# Reshaping a minibinder against Mycoplasmoides dUTP diphosphatase

The surface this binder covers on Mycoplasmoides dUTP diphosphatase is mostly helical, with nonpolar patches among polar side chains and an aromatic loop to one side. The binder has 76 residues and three helices.

Target sequence: MSKIITWDLSPLLIEQSKLDLYIHTKKNTNYQITWHQRLVALFVELNELANETKCFKYWSNNKKIDLTKVLEEYIDSLHFCLSLILYYQLPSQISFQLVEKLDDSQLSEKFLELNLSLQKTTCATTFNSWLQKFLELSYQLGFDQKKVFDKYYEKCQINFSRQDNNY

Starting binder: QKEEFFNSPDNQLYYELRSDFEAFAEDNKEEFQEFKAQNPDVGDDDIEKIEEEFLRFIDKAYEVFDELLEKILEKQ

The two are predicted to dock like this:
């Protein structure tokens, strides 16, 4: 029996909004101008994540998977997801099914499903439905909430440190 | 790295996103060709089936990318 889990994204959204405000101010832009570019960038990151899992390359002799790099790519996708949550003004709490880790064949089909459904996102409601499937993917890759949130903060600290050095 | 896409104005952002996705597709196709060259003892029918499944993922991803990219052009 699967069960429903809820993540409170509020603390991540606070940090993401600071980064987005900085970028928007520096480049004189906003979400209404850039949300399509963010959606395409999310798609690119999602496929880079799939590539790090090697799920669609079961034939490869180089099958060692770097779970640190997989988590990093998941966080790169999550950054764009958080920006789109802010654009769509979606609720900060999101519920989805708690699911088991997938094998390569199942992961390959999951990424194909995510790719196909992402192209169909046209509004807040359809993006929220897609986002639920993306959060399921965290557990399907073997990452729980704590691991994802800790990694997000780690990457945020690096980004702020780099920005402070640019004066 | 992806944050630079929002910093690139106009057609430069479009070109960079397209270049990144094309590199993803080409790198994987090259890796598959190397696999074929390193495994000449795998039967032709098995290689063909593996290639078909692999290209299905890549080709479908390309199709979705093209559709998403068109949304950027329409937004202008």
């Amino acid at each position: 029996m699967s069960k429903i889990i809820t993540w409170d994204l509020s603390p991540l959204l606070i940090e993401q909004s600071k980064l987005d405000l900085y970028i928007h101010t520096k480049k004189n832009t906003n979400y209404q101008i850039t949300w399509h570019q963010r959606l395409v960038a999310l798609f690119v990151e999602l496929n880079e994540l799939a590539n790090e899992t090697k799920c669609f390359k079961y034939w490869s002799n180089n099958k060692k998977i770097d779970l640190t790099k997989v988590l990093e790519e998941y966080i790169d996708s999550l950054h764009f997801c958080l920006s789109l949550i802010l654009y769509y003004q979606l609720p900060s709490q999101i519920s989805f099914q708690l699911v088991e880790k997938l094998d390569d064949s199942q992961l390959s089909e999951k990424f194909l499903e995510l790719n196909l459904s992402l192209q169909k996102t046209t509004c807040a409601t359809t993006f929220n439905s897609w986002l639920q499937k993306f959060l399921e993917l965290s557990y399907q890759l073997g990452f729980d909430q704590k691991k994802v949130f800790d990694k997000y903060y780690e990457k945020c600290q690096i980004n702020f440190s780099r920005q402070d050095n640019n004066y | 790295q992806k944050e630079e896409f929002f910093n690139s104005p106009d057609n430069q952002l479009y070109y960079e996103l397209r270049s990144d996705f094309e590199a993803f597709a080409e790198d994987n196709k090259e890796e598959f060709q190397e696999f074929k060259a390193q495994n000449p003892d795998v039967g032709d029918d098995d290689i063909e089936k593996i290639e078909e499944e692999f290209l299905r993922f890549i080709d479908k991803a390309y199709e979705v990318f093209d559709e998403l990219l068109e949304k950027i052009l329409e937004k202008q």

Nothing here is measured in a lab: the structures are predictions, and each effect is judged from the computed interface. Every design is made from the running best and compared with it. Replacements always refer to the binder.

## The surface around target F56 and F111

What does F57W/V64N/L69I do to the third helix? Binder F57 rests on target A50, F56 and F111, binder V64 on target F43, N115, L116 and Q119, and binder L69 grazes target V40. The calculation strongly disfavors this design and finds no reliable placement for it. Tryptophan may fit the phenylalanine's site poorly, or asparagine may be too polar for its neighbors.

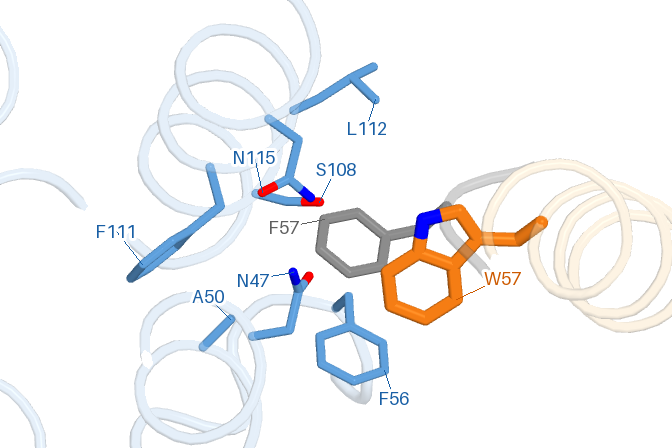
F57W overlaid on the earlier pose near target A50, F56 and F111, with the old side chain gray, the new one orange and the target blue. Throughout, dashed lines are the polar contacts of just the one model drawn; the discussion ignores those that don't recur across predictions.

How does F6L/F54W/F57M fare? Besides F57, it replaces binder F6, against target R38 and F80, and binder F54, against target F56 and W59. It is heavily disfavored, with no dependable pose. Leucine and methionine are nonpolar but lack a flat ring, and tryptophan is larger, so shape may matter as much as greasiness.

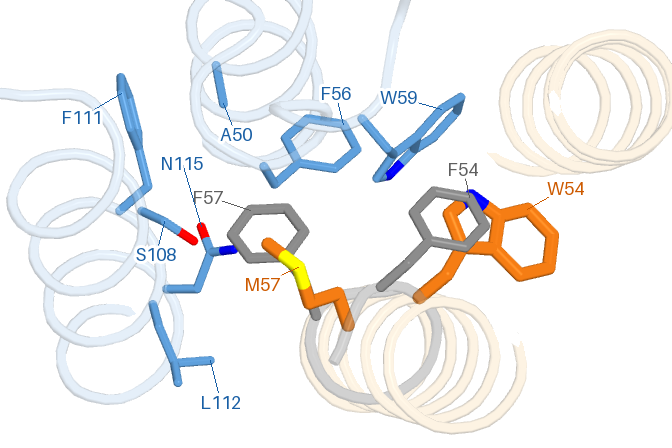
F57M and F54W overlaid on the earlier pose near target F56, W59 and F111.

## The patch around target V40

What follows from F5L/L17E/F65H? Binder F5 brushes target A41, binder L17 covers target V40, A41 and V44, and binder F65 meets target V40, F43 and V44. The calculation disfavors the set by a wide margin and leaves its position uncertain. Charged or polar groups on this nonpolar patch would probably shed water without finding partners.

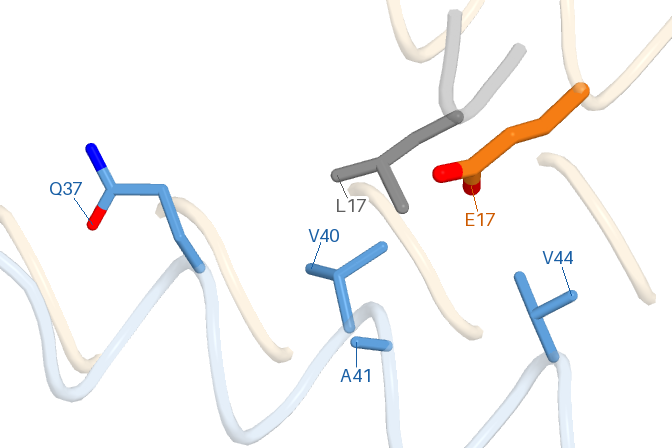
L17E overlaid on the earlier pose near target V40, A41 and V44.

And if the replacements are F6L/L17A/I72L, all nonpolar? Binder F6 and L17 sit as before, while binder I72 lies on target H36 and V40. This design is strongly disfavored, and its contacts cannot be trusted. Alanine may leave a gap over the patch, though either new leucine could also fit badly.

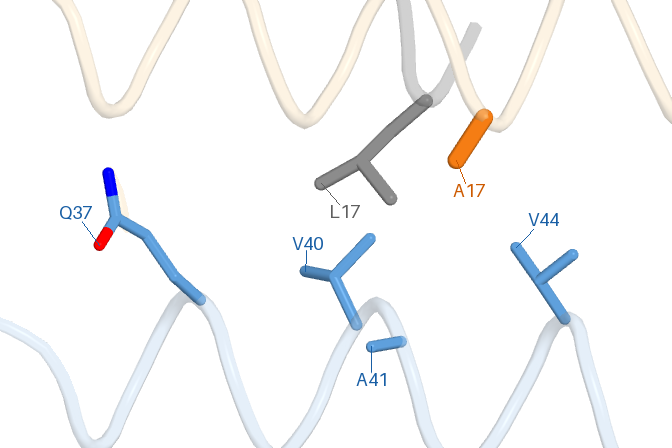
L17A beside target V40, A41 and V44.

## The flanks of the interface

What is the effect of K2R/F32V/K71T? Binder K2 skims target E45 and F80, binder F32 leans on target W59, and binder K71 hydrogen-bonds to the backbone of target Q119. The result is sharply disfavored, without a settled pose. Arginine keeps the charge, so the shorter valine and threonine are plausible suspects, as both may fall short of their partners.

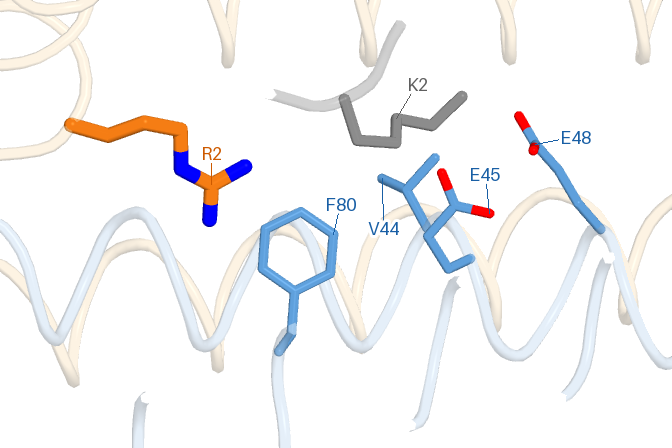
K2R overlaid on the earlier pose near target E45 and F80.

Where does N7S/E53K/I72L lead? Binder N7 touches target K27, binder E53 hydrogen-bonds to target Y58, and binder I72 covers target H36 and V40. The calculation comes out heavily against it and cannot place it securely. I72L recurs from a disfavored design, hinting that isoleucine's branching matters, but the cause is unresolved.

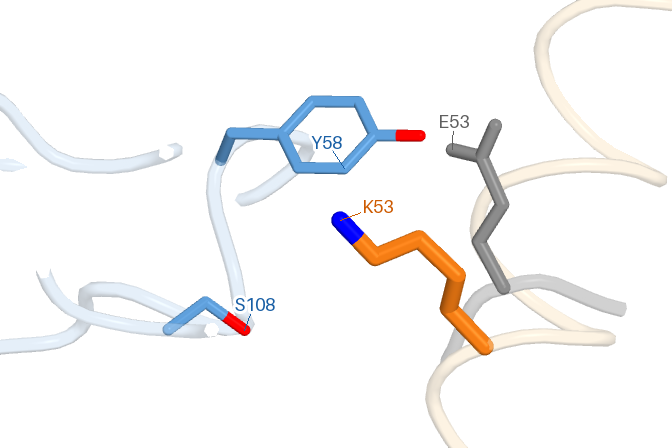
E53K overlaid on the earlier pose near target Y58 and S108.

How does Y14E/Q33D/E67F compare? Binder Y14 and Q33 have no lasting target contact, and binder E67 only grazes target Q119. The calculation favors this design, which becomes the running best. Binder E14 hydrogen-bonds to target Q37, binder F67 lies against target Q119, and binder D33 stays out of contact. Elsewhere, binder E3 gains a salt bridge to target R162, and the backbone of binder S8 a hydrogen bond to target K27. Glutamine offers both an amide for hydrogen bonding and a surface for a ring, so either new side-chain contact may help.

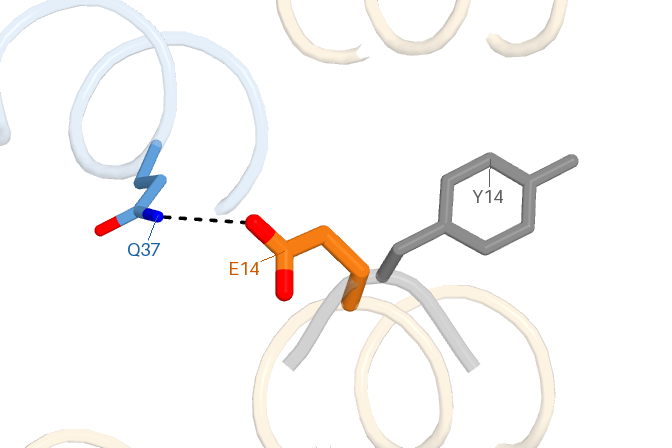
Y14E beside target Q37.

What happens with F6L/E31P/F67Y? Binder F6 now rests on target I23, with its backbone hydrogen-bonded to target K27, and binder F67 meets target Q119. Binder E31 forms a salt bridge with target K57, touches target W59 and hydrogen-bonds to target S60. The design is strongly disfavored and has no credible pose. Proline removes the charge and tends to disrupt helices, although the other replacements may contribute.

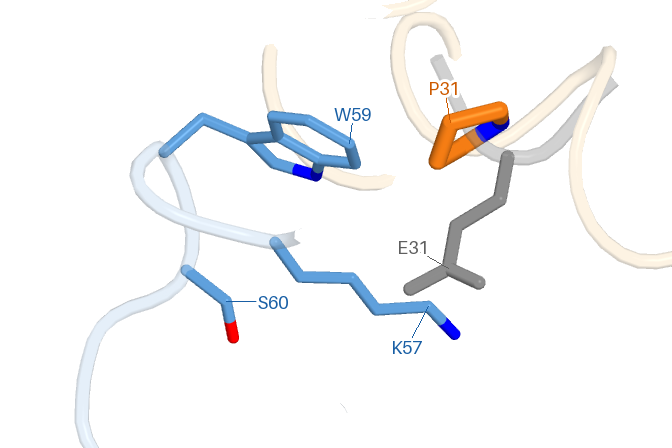
E31P beside target K57, W59 and S60.

What does the calculation make of L13V/D20K/K75Q? Binder L13 lies on target Q37, binder D20 brushes target V44 and E48, and binder K75 skims target W35 and H36. The set is favored and is carried forward as the running best. Binder V13 keeps the contact with target Q37, binder Q75 settles on target H36, and the backbone of binder N7 gains a hydrogen bond to target K27. Binder K20 lies along target V44 and E48 and forms a salt bridge with target E45. A long, positive side chain plausibly suits this acidic spot better than aspartate, though its share is not isolated.

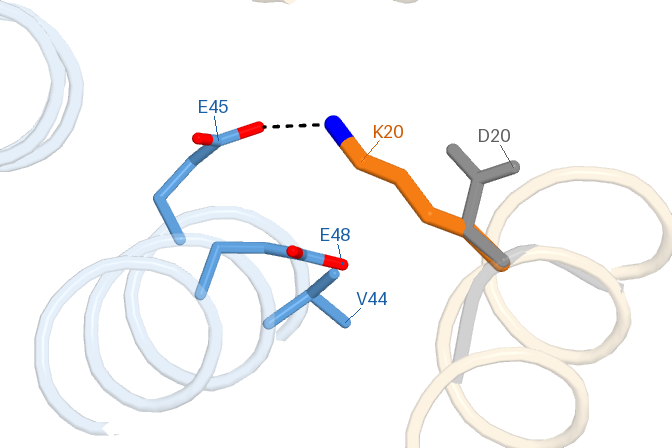
D20K beside target V44, E45 and E48.

## The central face and its neighbors

How is F24Y/K60N/A61Q received? Binder F24 sits against target N47, N51 and F56, binder K60 against target L112, and binder A61 lightly meets target F43, N47 and N115. It is disfavored by a large margin, with no clear placement. The added hydroxyl and the longer glutamine may crowd the interface, while asparagine lacks lysine's long hydrocarbon stem.

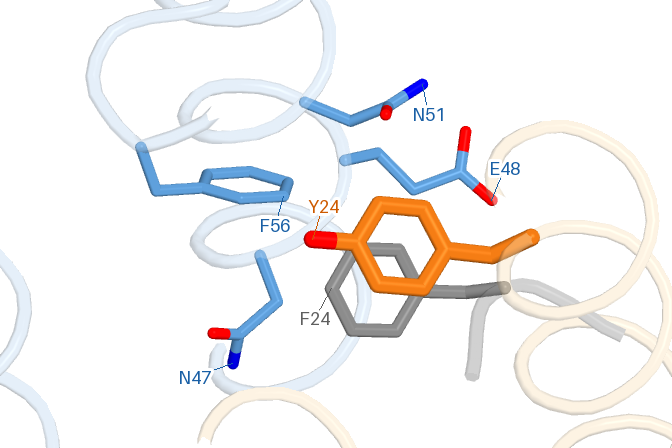
F24Y beside target N47, N51 and F56.

What comes of Q1L/N7Y/L17A? Binder Q1 grazes target E45 and D76, the backbone of binder N7 bonds to target K27, and binder L17 covers target V40 and A41. The calculation strongly disfavors it and yields no trustworthy pose. Tyrosine could in principle keep a backbone bond, whereas alanine again gives up nonpolar cover, making L17A a reasonable suspect.

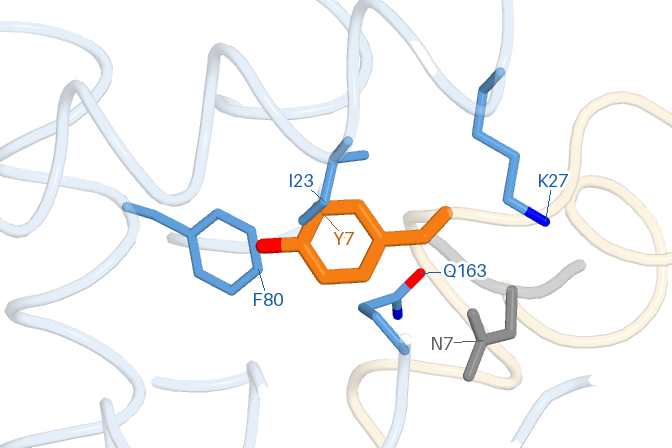
N7Y beside target I23, K27 and F80.

How do the nonpolar exchanges F21L/L68F/I72V turn out? Binder F21 and L68 both press on target F43, and binder I72 meets target H36, Q37 and V40. Together they are heavily disfavored, leaving the pose in doubt. Moving bulk from one position to another probably spoils a close fit, even with the chemistry conserved.

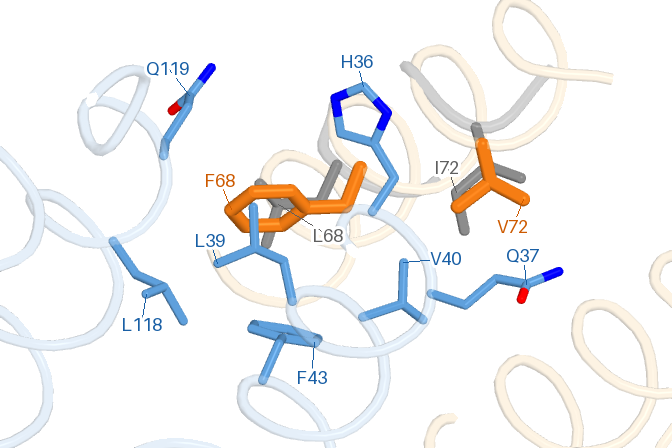
L68F and I72V beside target H36, V40 and F43.

What about L17M/K20N/E31L? Binder L17 covers target V40 and A41, while binder K20 and E31 form salt bridges with target E45 and K57, respectively. The calculation is strongly against this design, and no pose is reliable. Neutral side chains can make neither bridge, and flexible methionine may fit less snugly than leucine.

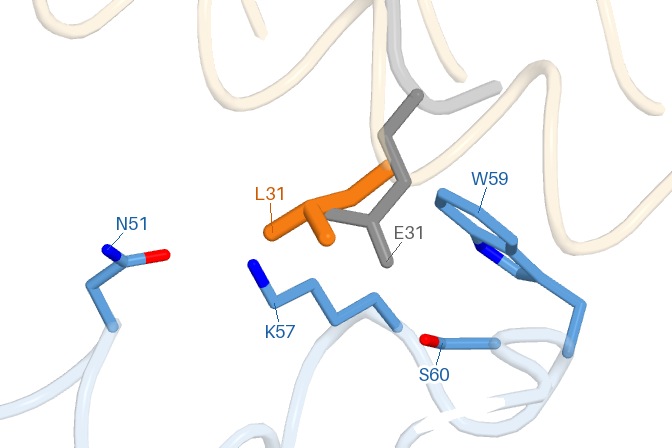
E31L overlaid on the earlier pose near target K57, W59 and S60.

What changes with F6Y/N28Y/K71T? Binder F6 contacts target I23, R38 and F80, with its backbone bonded to target K27. Binder N28 hydrogen-bonds to target N51 and K57 and touches target F56, while binder K71 now just brushes target H36. This combination is sharply disfavored and cannot be placed with confidence. A bulky tyrosine is unlikely to reproduce the compact asparagine's bonds, and the hydroxyl at binder position 6 may not fit.

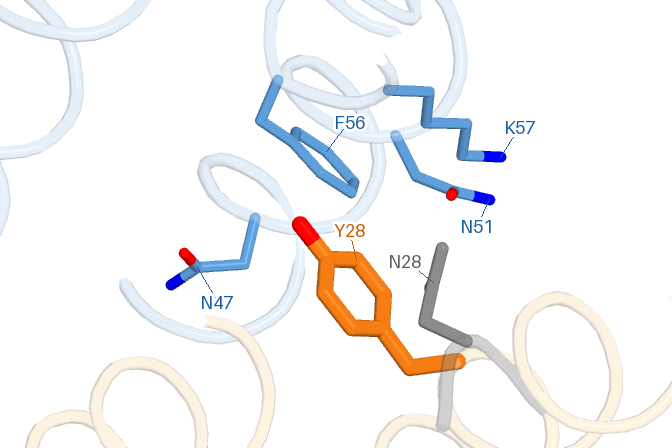
N28Y beside target N51, F56 and K57.

## From the aromatic loop to the far rim

How does the interface respond to E53N/F57H/I72V? Binder E53 bonds to target Y58, binder F57 rests on target A50, F56 and F111, and binder I72 on target H36, Q37 and V40. The design is disfavored by a wide margin, its pose unresolved. Histidine is smaller and more polar than phenylalanine, and valine is shorter than isoleucine, so nonpolar contact may suffer at both sites.

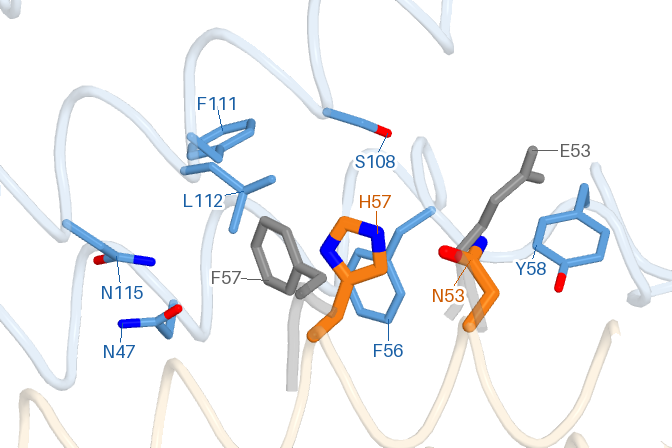
F57H and E53N beside target F56, Y58 and F111.

Where does E31G/A61Y/L68V land? Binder E31 engages target K57, W59 and S60, binder A61 skims target F43, N47 and N115, and binder L68 meets target F43. The calculation heavily disfavors it, offering no dependable contacts. Glycine gives up the salt bridge and may loosen the helix, tyrosine may lack room, and valine may not reach.

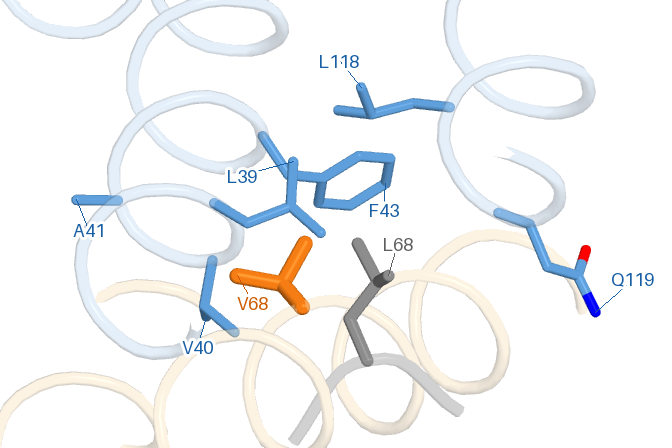
L68V overlaid on the earlier pose near target L39, V40 and F43.

What results from F5Y/L17N/Q75W? Binder F5 now lies on target Q37, A41 and F80, binder L17 on target V40 and A41, and binder Q75 on target H36. The set is strongly disfavored, with no secure placement. Asparagine puts a polar group on the nonpolar patch, a plausible cost, though the larger aromatics could also interfere.

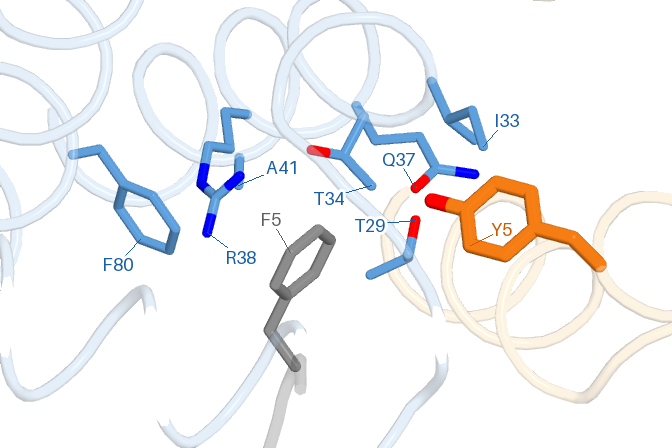
F5Y beside target Q37, A41 and F80.

How does E4Y/D10N/E53K perform? Binder E4 has no persistent target contact, binder D10 grazes target K27, and binder E53 hydrogen-bonds to target Y58. This design is favored by the calculation and becomes the running best. Binder N10 hydrogen-bonds to both the backbone and side chain of target K27, binder K53 lies against target Y58, and binder Y4 stays out of contact. The salt bridge of binder K20 moves from target E45 to E48. Binder F5 loses its contact with target Q37, and binder N7 its backbone bond to target K27.

Asparagine can donate as well as accept hydrogen bonds, which may explain the gain. E53K also appeared in a disfavored design, so it is tolerated here but cannot be credited alone.

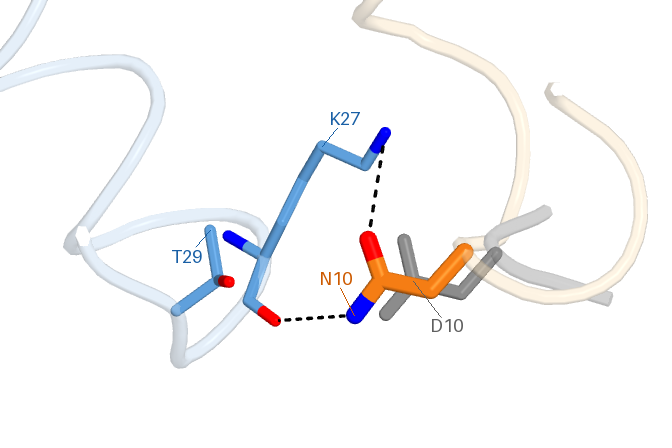
D10N beside target K27 and T29.

## The whole interface

The best design overall carries Y14E/Q33D/E67F, L13V/D20K/K75Q and E4Y/D10N/E53K. The calculation favors it strongly over the start and places it confidently, though whether it really binds is unknown.

Final binder: QKEYFFNSPNNQVEYELRSKFEAFAEDNKEEFDEFKAQNPDVGDDDIEKIEEKFLRFIDKAYEVFDFLLEKILEQQ

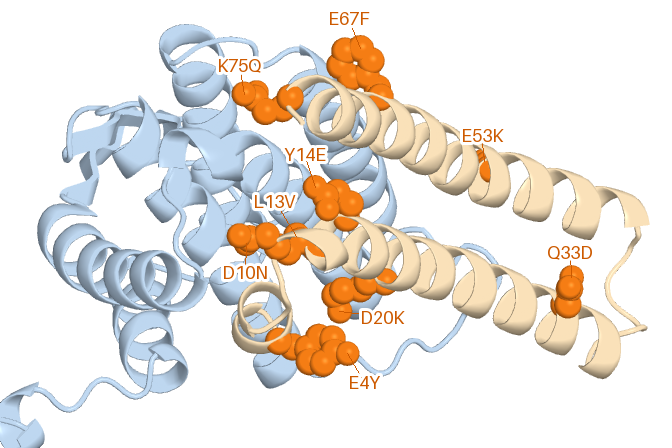
The final complex, with the target pale blue, the binder pale orange and side chains that differ from the start as orange spheres.

The predictions favor keeping a closely fitted nonpolar core. Binder L17, F21, V64, F65, L68 and I72 cover the target's V40, A41, F43 and V44 patch and its surroundings. Binder F24, F32, F54 and F57 set rings against target F56, W59 or F111, and binder F5 and F6 meet target F80. Binder N28 and E31 add polar links to target N51 and K57.

The favored designs change the rim, where contacts were mostly light or absent. They put hydrogen-bonding side chains at binder positions 10, 14 and 75, facing target K27, Q37 and H36, a lysine at 20 beside the target's acidic residues, and a ring at 67 against target Q119.

Since replacements always came in groups, these preferences are inferences. The predictions argue against polar groups in the core, bulk at binder position 61 and loss of the acid at 31. They also discourage even similar-looking substitutes for binder F6, L17, F57 and I72, where every design with a replacement is strongly disfavored.